The target is a YkuS family protein from Sporosarcina.

Target sequence: MKRIAIEQPYEDVATALQARGYETKMFNSDEDVKGYDIGVVRAINEGNTQEFDFPVVSMRGMTIEEAVDAVEHKANLMQ

Starting nanobody, numbered sequentially along the chain: QVQLVESGGGLVQPGGSLRLSCAASGFTISNYGMAWFRQAPGKEREGVSWLSGDGSLTTYVDSVKDRFTISRHNANNTVYLQMNMLKPEDTAIYYCAAIESEFFSRKQEYYDYWGQGTQVTVSS

All structures and outcomes here come from computer prediction, and none has been measured in an experiment.

## Design 1: position 107

Q: What does K107->I, in the binder's CDR3, do to the starting design?

A: It is predicted to bind worse. K107 lies against the target's D53, while the isoleucine variant cannot be placed reliably. A flexible, positive side chain probably suits this acidic neighbor better than a branched hydrocarbon. The starting sequence remains the working design.

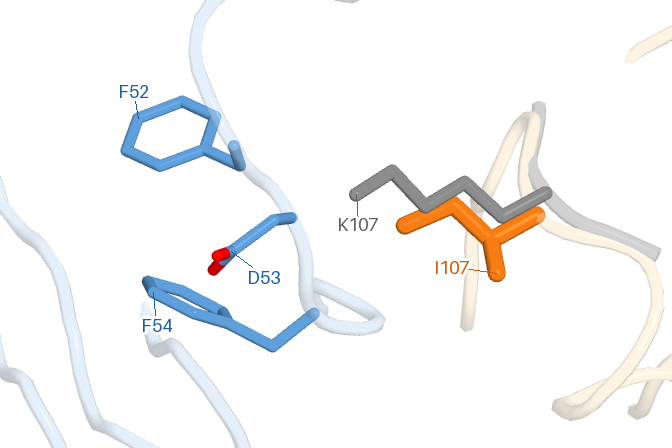
K107->I near target F52, D53 and F54, with the old side chain gray, the new one orange and the target's residues blue. Throughout, dashed lines are the polar contacts of just the one model drawn; the text goes by what most predictions agree on, which may be fewer bonds.

## Design 2: position 57

Q: How does L57->F, in the binder's CDR2, fare?

A: It ranks higher and becomes the working design. Leucine touches target loop residues N45 and E46, and the larger ring also reaches I44, which may add hydrophobic contact. Elsewhere, binder K107 gains a salt bridge to target D53, while binder I99 loses touch with target K74.

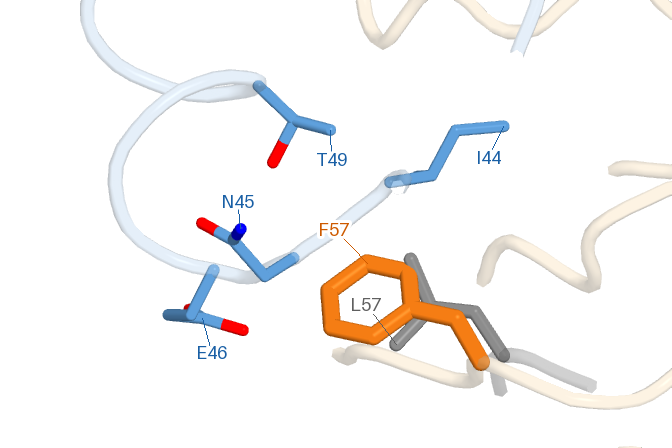
L57->F beside target I44, N45, E46 and T49.

## Design 3: positions 57 and 104

Q: What follows from F57->I/F104->I?

A: Predicted binding is far weaker, and the pair is dropped. Binder F57 covers target I44, N45 and E46. In CDR3, F104 rests on target I44 and T49 and forms a backbone hydrogen bond with V56. The variant's placement is uncertain, and the loss cannot be assigned to either substitution.

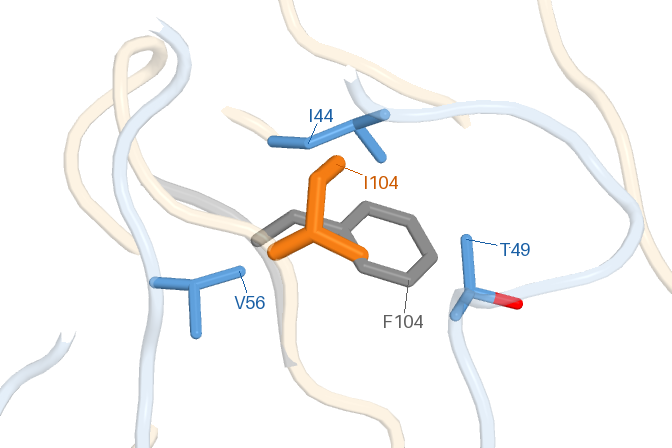
F104->I with target I44, T49 and V56.

## Design 4: positions 54 and 107

Q: How does D54->N/K107->P compare with the working design?

A: It ranks lower and is not kept. Binder D54, in CDR2, has no stable target contact, whereas K107 pairs with target D53. Proline removes that charge and constrains the backbone, a plausible cause, although no dependable structure emerges and neither substitution is tested alone.

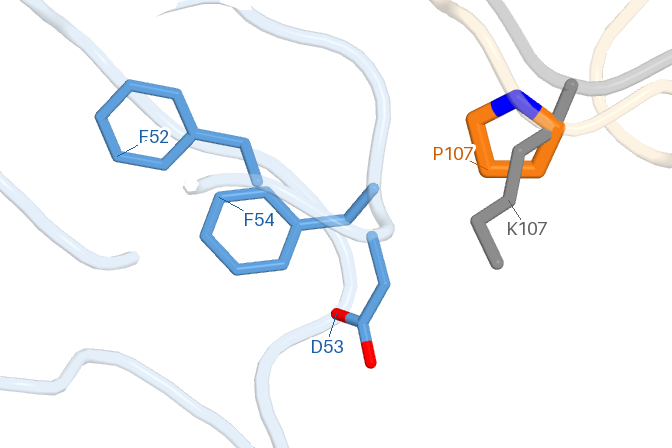
K107->P near target F52, D53 and F54.

## Design 5: position 103

Q: What is the effect of F103->L in CDR3?

A: Predicted binding is about the same, so F103 stays. The ring sits between target strand residues I38, V56 and V57 and helix residues A70, V71 and K74, next to P55. Leucine keeps P55, V56, V57 and K74 but loses the rest. New contacts may compensate: binder S56 hydrogen-bonds to target R60, and binder F57 and R106 meet target T49.

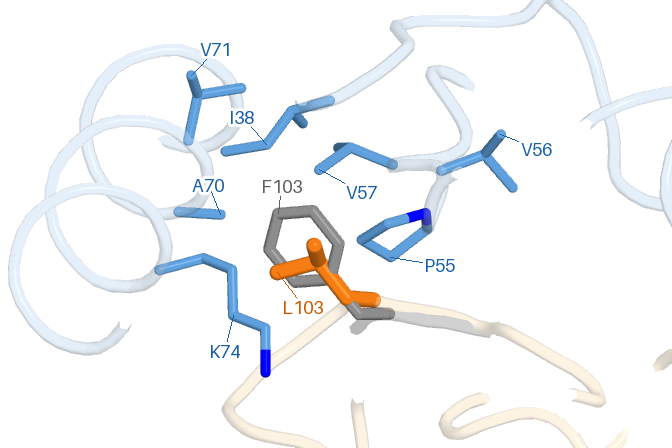
F103->L among target I38, P55, V56, V57, A70, V71 and K74.

## Design 6: positions 103 and 110

Q: What happens with F103->E/Y110->I, both in CDR3?

A: The pair is computed to be strongly unfavorable and is discarded. Binder Y110 lies against target D53, F54, P55 and M78, hydrogen-bonding to the D53 backbone and, through its own backbone, to K74. The variant has no trustworthy binding arrangement. Putting a charge into the hydrophobic pocket of F103 is probably costly, and losing the tyrosine ring may be too.

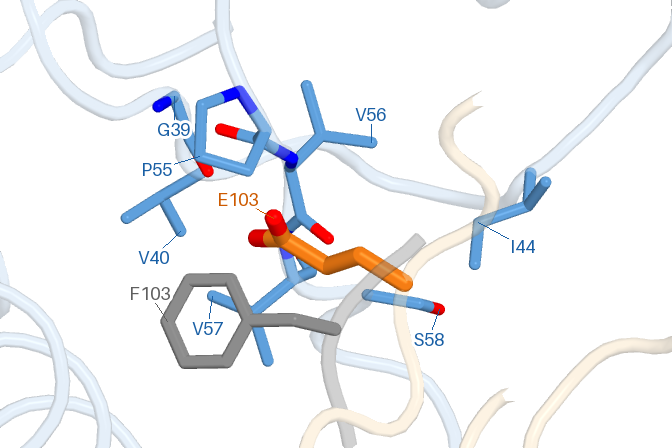
F103->E, laid onto the earlier design's pose, near target V40, I44, P55, V56 and V57.

## Design 7: position 105

Q: What does S105->Y do in CDR3?

A: It is predicted to bind much more weakly, so serine stays. Binder S105 sits against target P55, and with tyrosine the model finds no convincing fit. The likely reason is too little room for a bulky ring.

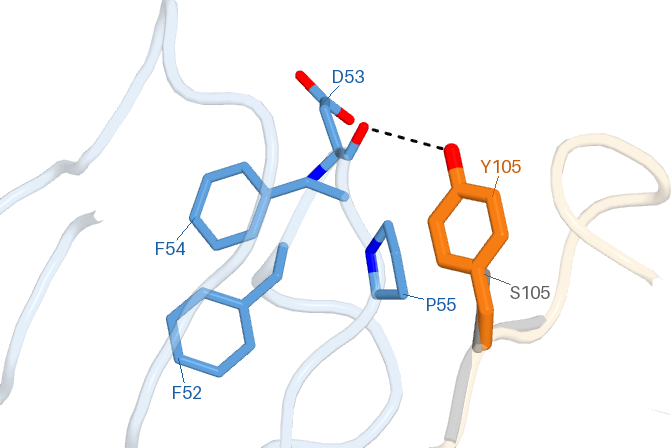
S105->Y beside target F52, D53, F54 and P55.

## Design 8: position 112

Q: How does D112->V, in CDR3, turn out?

A: It ranks lower and is set aside. Binder D112 forms a salt bridge with K74 on the target's helix, which valine cannot do. The variant's position on the target is unresolved, but this single substitution suggests that the charge pair matters.

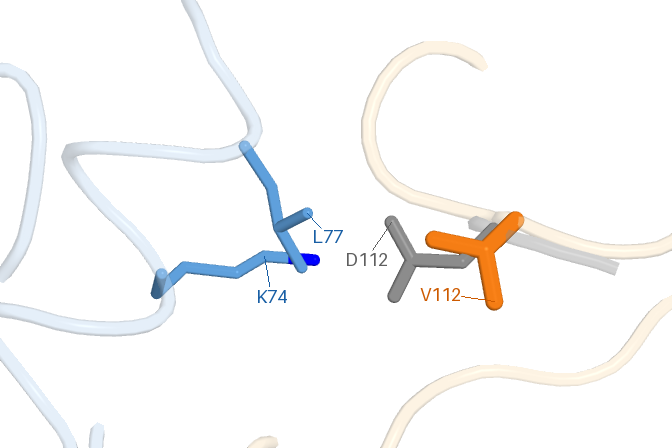
D112->V near target K74 and L77.

## Design 9: positions 54 and 102

Q: What comes of D54->S/E102->G?

A: It is predicted to bind better and becomes the working design. Binder residue 54 makes no lasting target contact before or after. In CDR3, E102 touches target M62, while glycine only grazes I44, V56, V57 and S58. Binder I99 regains target K74, and binder Y110 stops resting on target D53. Glycine may let the loop settle nearer the target's strand, but the two effects cannot be separated.

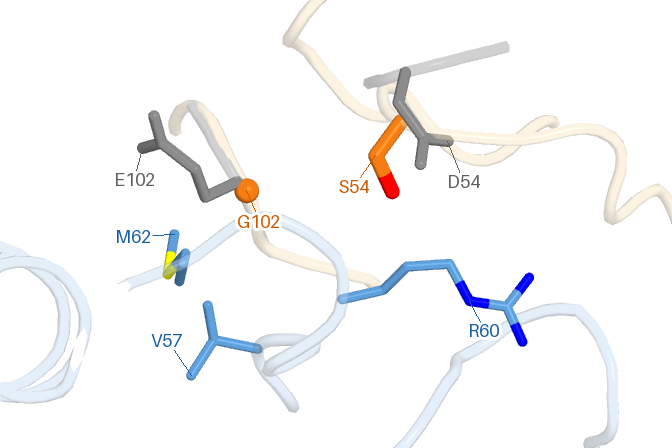
E102->G/D54->S with target V57, R60 and M62.

## Design 10: positions 99 and 100

Q: Where does I99->T/E100->D, in CDR3, rank?

A: It ranks far lower and is not carried forward. Binder I99 leans on target K74, and threonine hydrogen-bonds to it instead. Aspartate at 100, like glutamate, hydrogen-bonds to target H73 and touches H73 and L77. Lost hydrophobic surface or shorter reach could matter, but the contacts do not explain so large a drop.

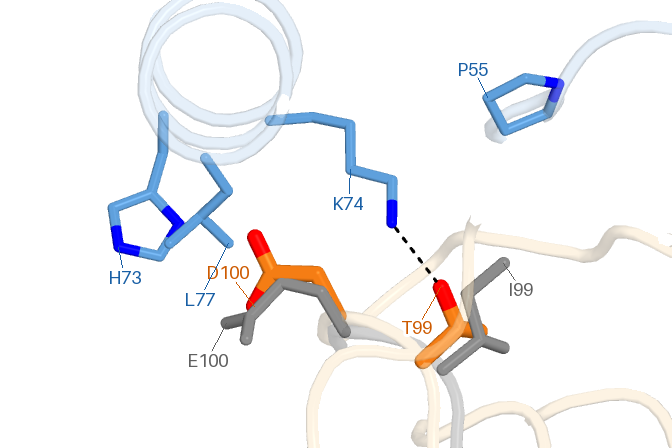
E100->D/I99->T with target P55, H73, K74 and L77.

## Design 11: positions 104 and 106

Q: What is the result of F104->M/R106->H in CDR3?

A: It is computed to be roughly neutral, and the working design is unchanged. Methionine keeps the contact with target I44 and the backbone bond to V56, and adds T49. Binder R106 has no steady partner at this stage, whereas histidine touches target Q50 and hydrogen-bonds to the backbones of T49 and Q50. Binder T59 also bonds to target E46. Extra hydrogen bonds bring no net gain here, perhaps because they displace bonds to water.

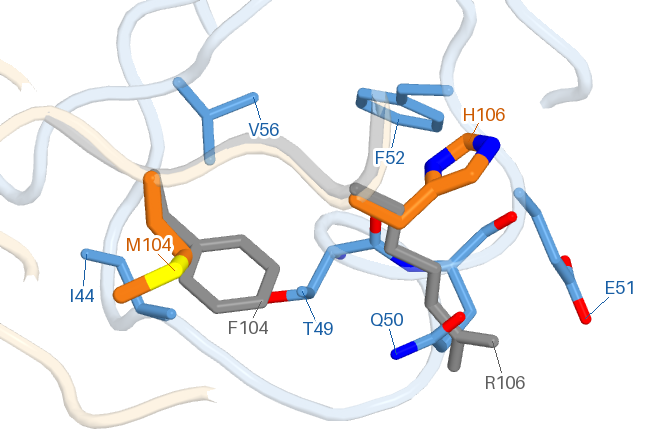
F104->M/R106->H with target I44, T49, Q50 and V56.

## Design 12: positions 100 and 103

Q: How does E100->S/F103->Q perform?

A: It is predicted to bind far worse and is dropped, with no reliable complex to inspect. Serine probably cannot match the reach of binder E100 to target H73 and L77, while glutamine brings a polar amide to the pocket around target V56, V57 and A70. Either could be responsible, though the result fits a preference for hydrophobic residues at 103.

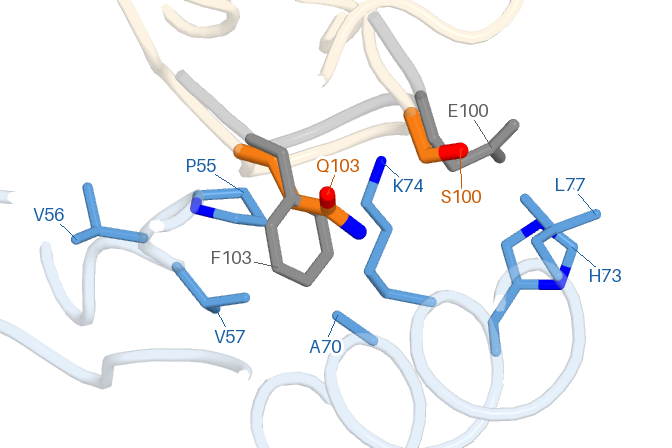
F103->Q/E100->S among target P55, V56, V57, A70, H73, K74 and L77.

## Design 13: positions 101 and 110

Q: What does S101->P/Y110->F bring to CDR3?

A: Predicted binding is stronger, and this becomes the working design. Binder S101 has no regular contact, and proline just brushes target M62. F110 retains the tyrosine's contacts with target F54, P55 and M78 and its backbone bond to K74, and adds D53, so the hydroxyl appears dispensable. Binder G102 gains a backbone hydrogen bond with target S58, and binder E100 now touches target K74. Proline may steady the loop, though its share is not isolated.

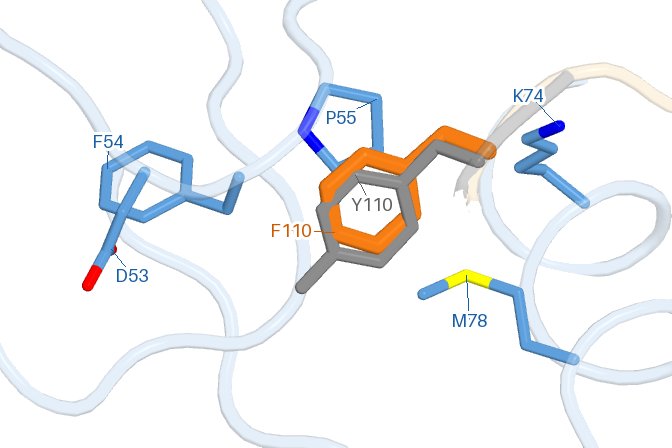
Y110->F against target D53, F54, P55, K74 and M78.

## Design 14: positions 56 and 57

Q: How does S56->G/F57->I, in CDR2, compare?

A: It ranks higher and takes over as the working design. Glycine gives up the serine's faint contact with target R60. Isoleucine holds target I44 and N45 but releases E46 and T49. Binder T59 now meets target T49, while binder R106 gains target Q50 and loses a salt bridge to E46. These contacts do not clearly explain the gain. Tolerance of I57 here points toward F104->I as the problem in design 3, although the surrounding sequence differs.

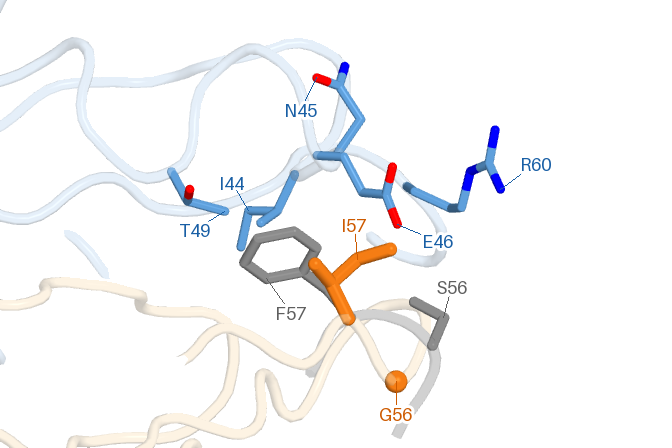
F57->I/S56->G beside target I44, N45, E46, T49 and R60.

## Design 15: positions 52 and 104

Q: What happens with S52->N/F104->P?

A: It is computed to be very unfavorable and is not kept. Binder S52, in CDR2, only skims target I44, while F104 covers I44 and T49 and bonds to the V56 backbone. Proline lacks both the aromatic ring and a backbone NH, so it may disrupt this pairing. The variant's placement is uncertain, and N52 could also contribute.

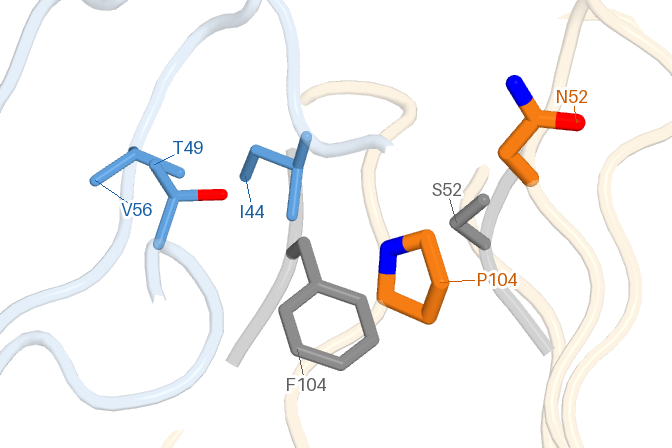
F104->P/S52->N with target I44, T49 and V56.

## Design 16: positions 110 and 112

Q: What is the outcome of F110->R/D112->S?

A: It is predicted to bind much more weakly and is discarded. Arginine replaces the ring lying on target F54, P55 and M78 with a positive charge near K74, and serine removes the salt bridge to that lysine. Both plausibly hurt, but the modelled complex is too uncertain to show how.

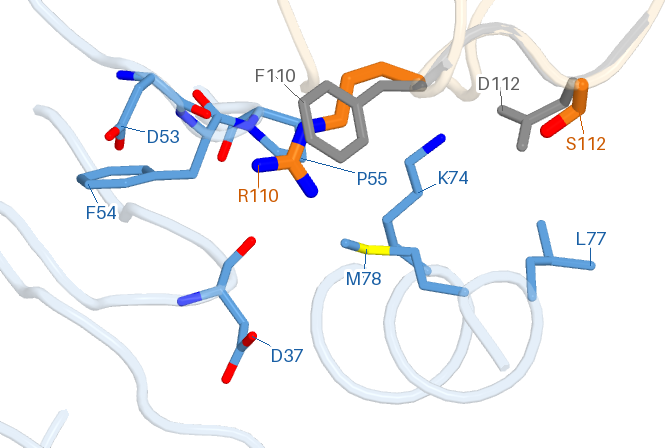
F110->R/D112->S, laid onto the earlier design's pose, near target D53, F54, P55, K74, L77 and M78.

## What the predictions favor

Design 14 is the best overall. It ranks far above the start, has a confidently predicted interface, and carries D54->S/S56->G/L57->I/S101->P/E102->G/Y110->F.

Final sequence: QVQLVESGGGLVQPGGSLRLSCAASGFTISNYGMAWFRQAPGKEREGVSWLSGSGGITTYVDSVKDRFTISRHNANNTVYLQMNMLKPEDTAIYYCAAIEPGFFSRKQEFYDYWGQGTQVTVSS

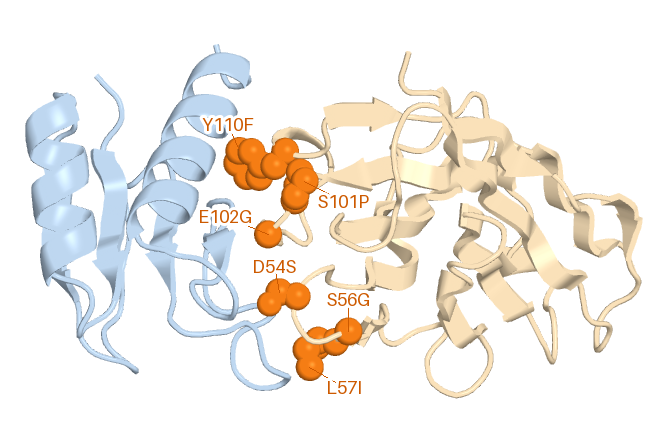
The final complex, with the target pale blue, the binder pale orange and side chains that differ from the start as orange spheres.

The predictions favor a hydrophobic core supplied by CDR3. Binder position 103 suits phenylalanine or leucine between the target's strand and helix, 104 suits phenylalanine or methionine over target I44 and T49, and 110 suits an aromatic ring on target F54, P55 and M78. Binder G102 and F104 add backbone hydrogen bonds to target S58 and V56.

Around this core, the predictions favor a small binder residue at 105, K107 beside target D53, D112 paired with target K74, and I99 and E100 together along the helix. In CDR2, a hydrophobic residue at 57 covers target I44 and N45, and binder S54 ends up hydrogen-bonded to target S58.

The clearest things to avoid are bulk at 105 and hydrophobic replacements for the charges at 107 and 112. Paired substitutions also argue, less directly, against polar residues at 103, isoleucine or proline at 104, losing the ring at 110, and shortening 99 and 100 together.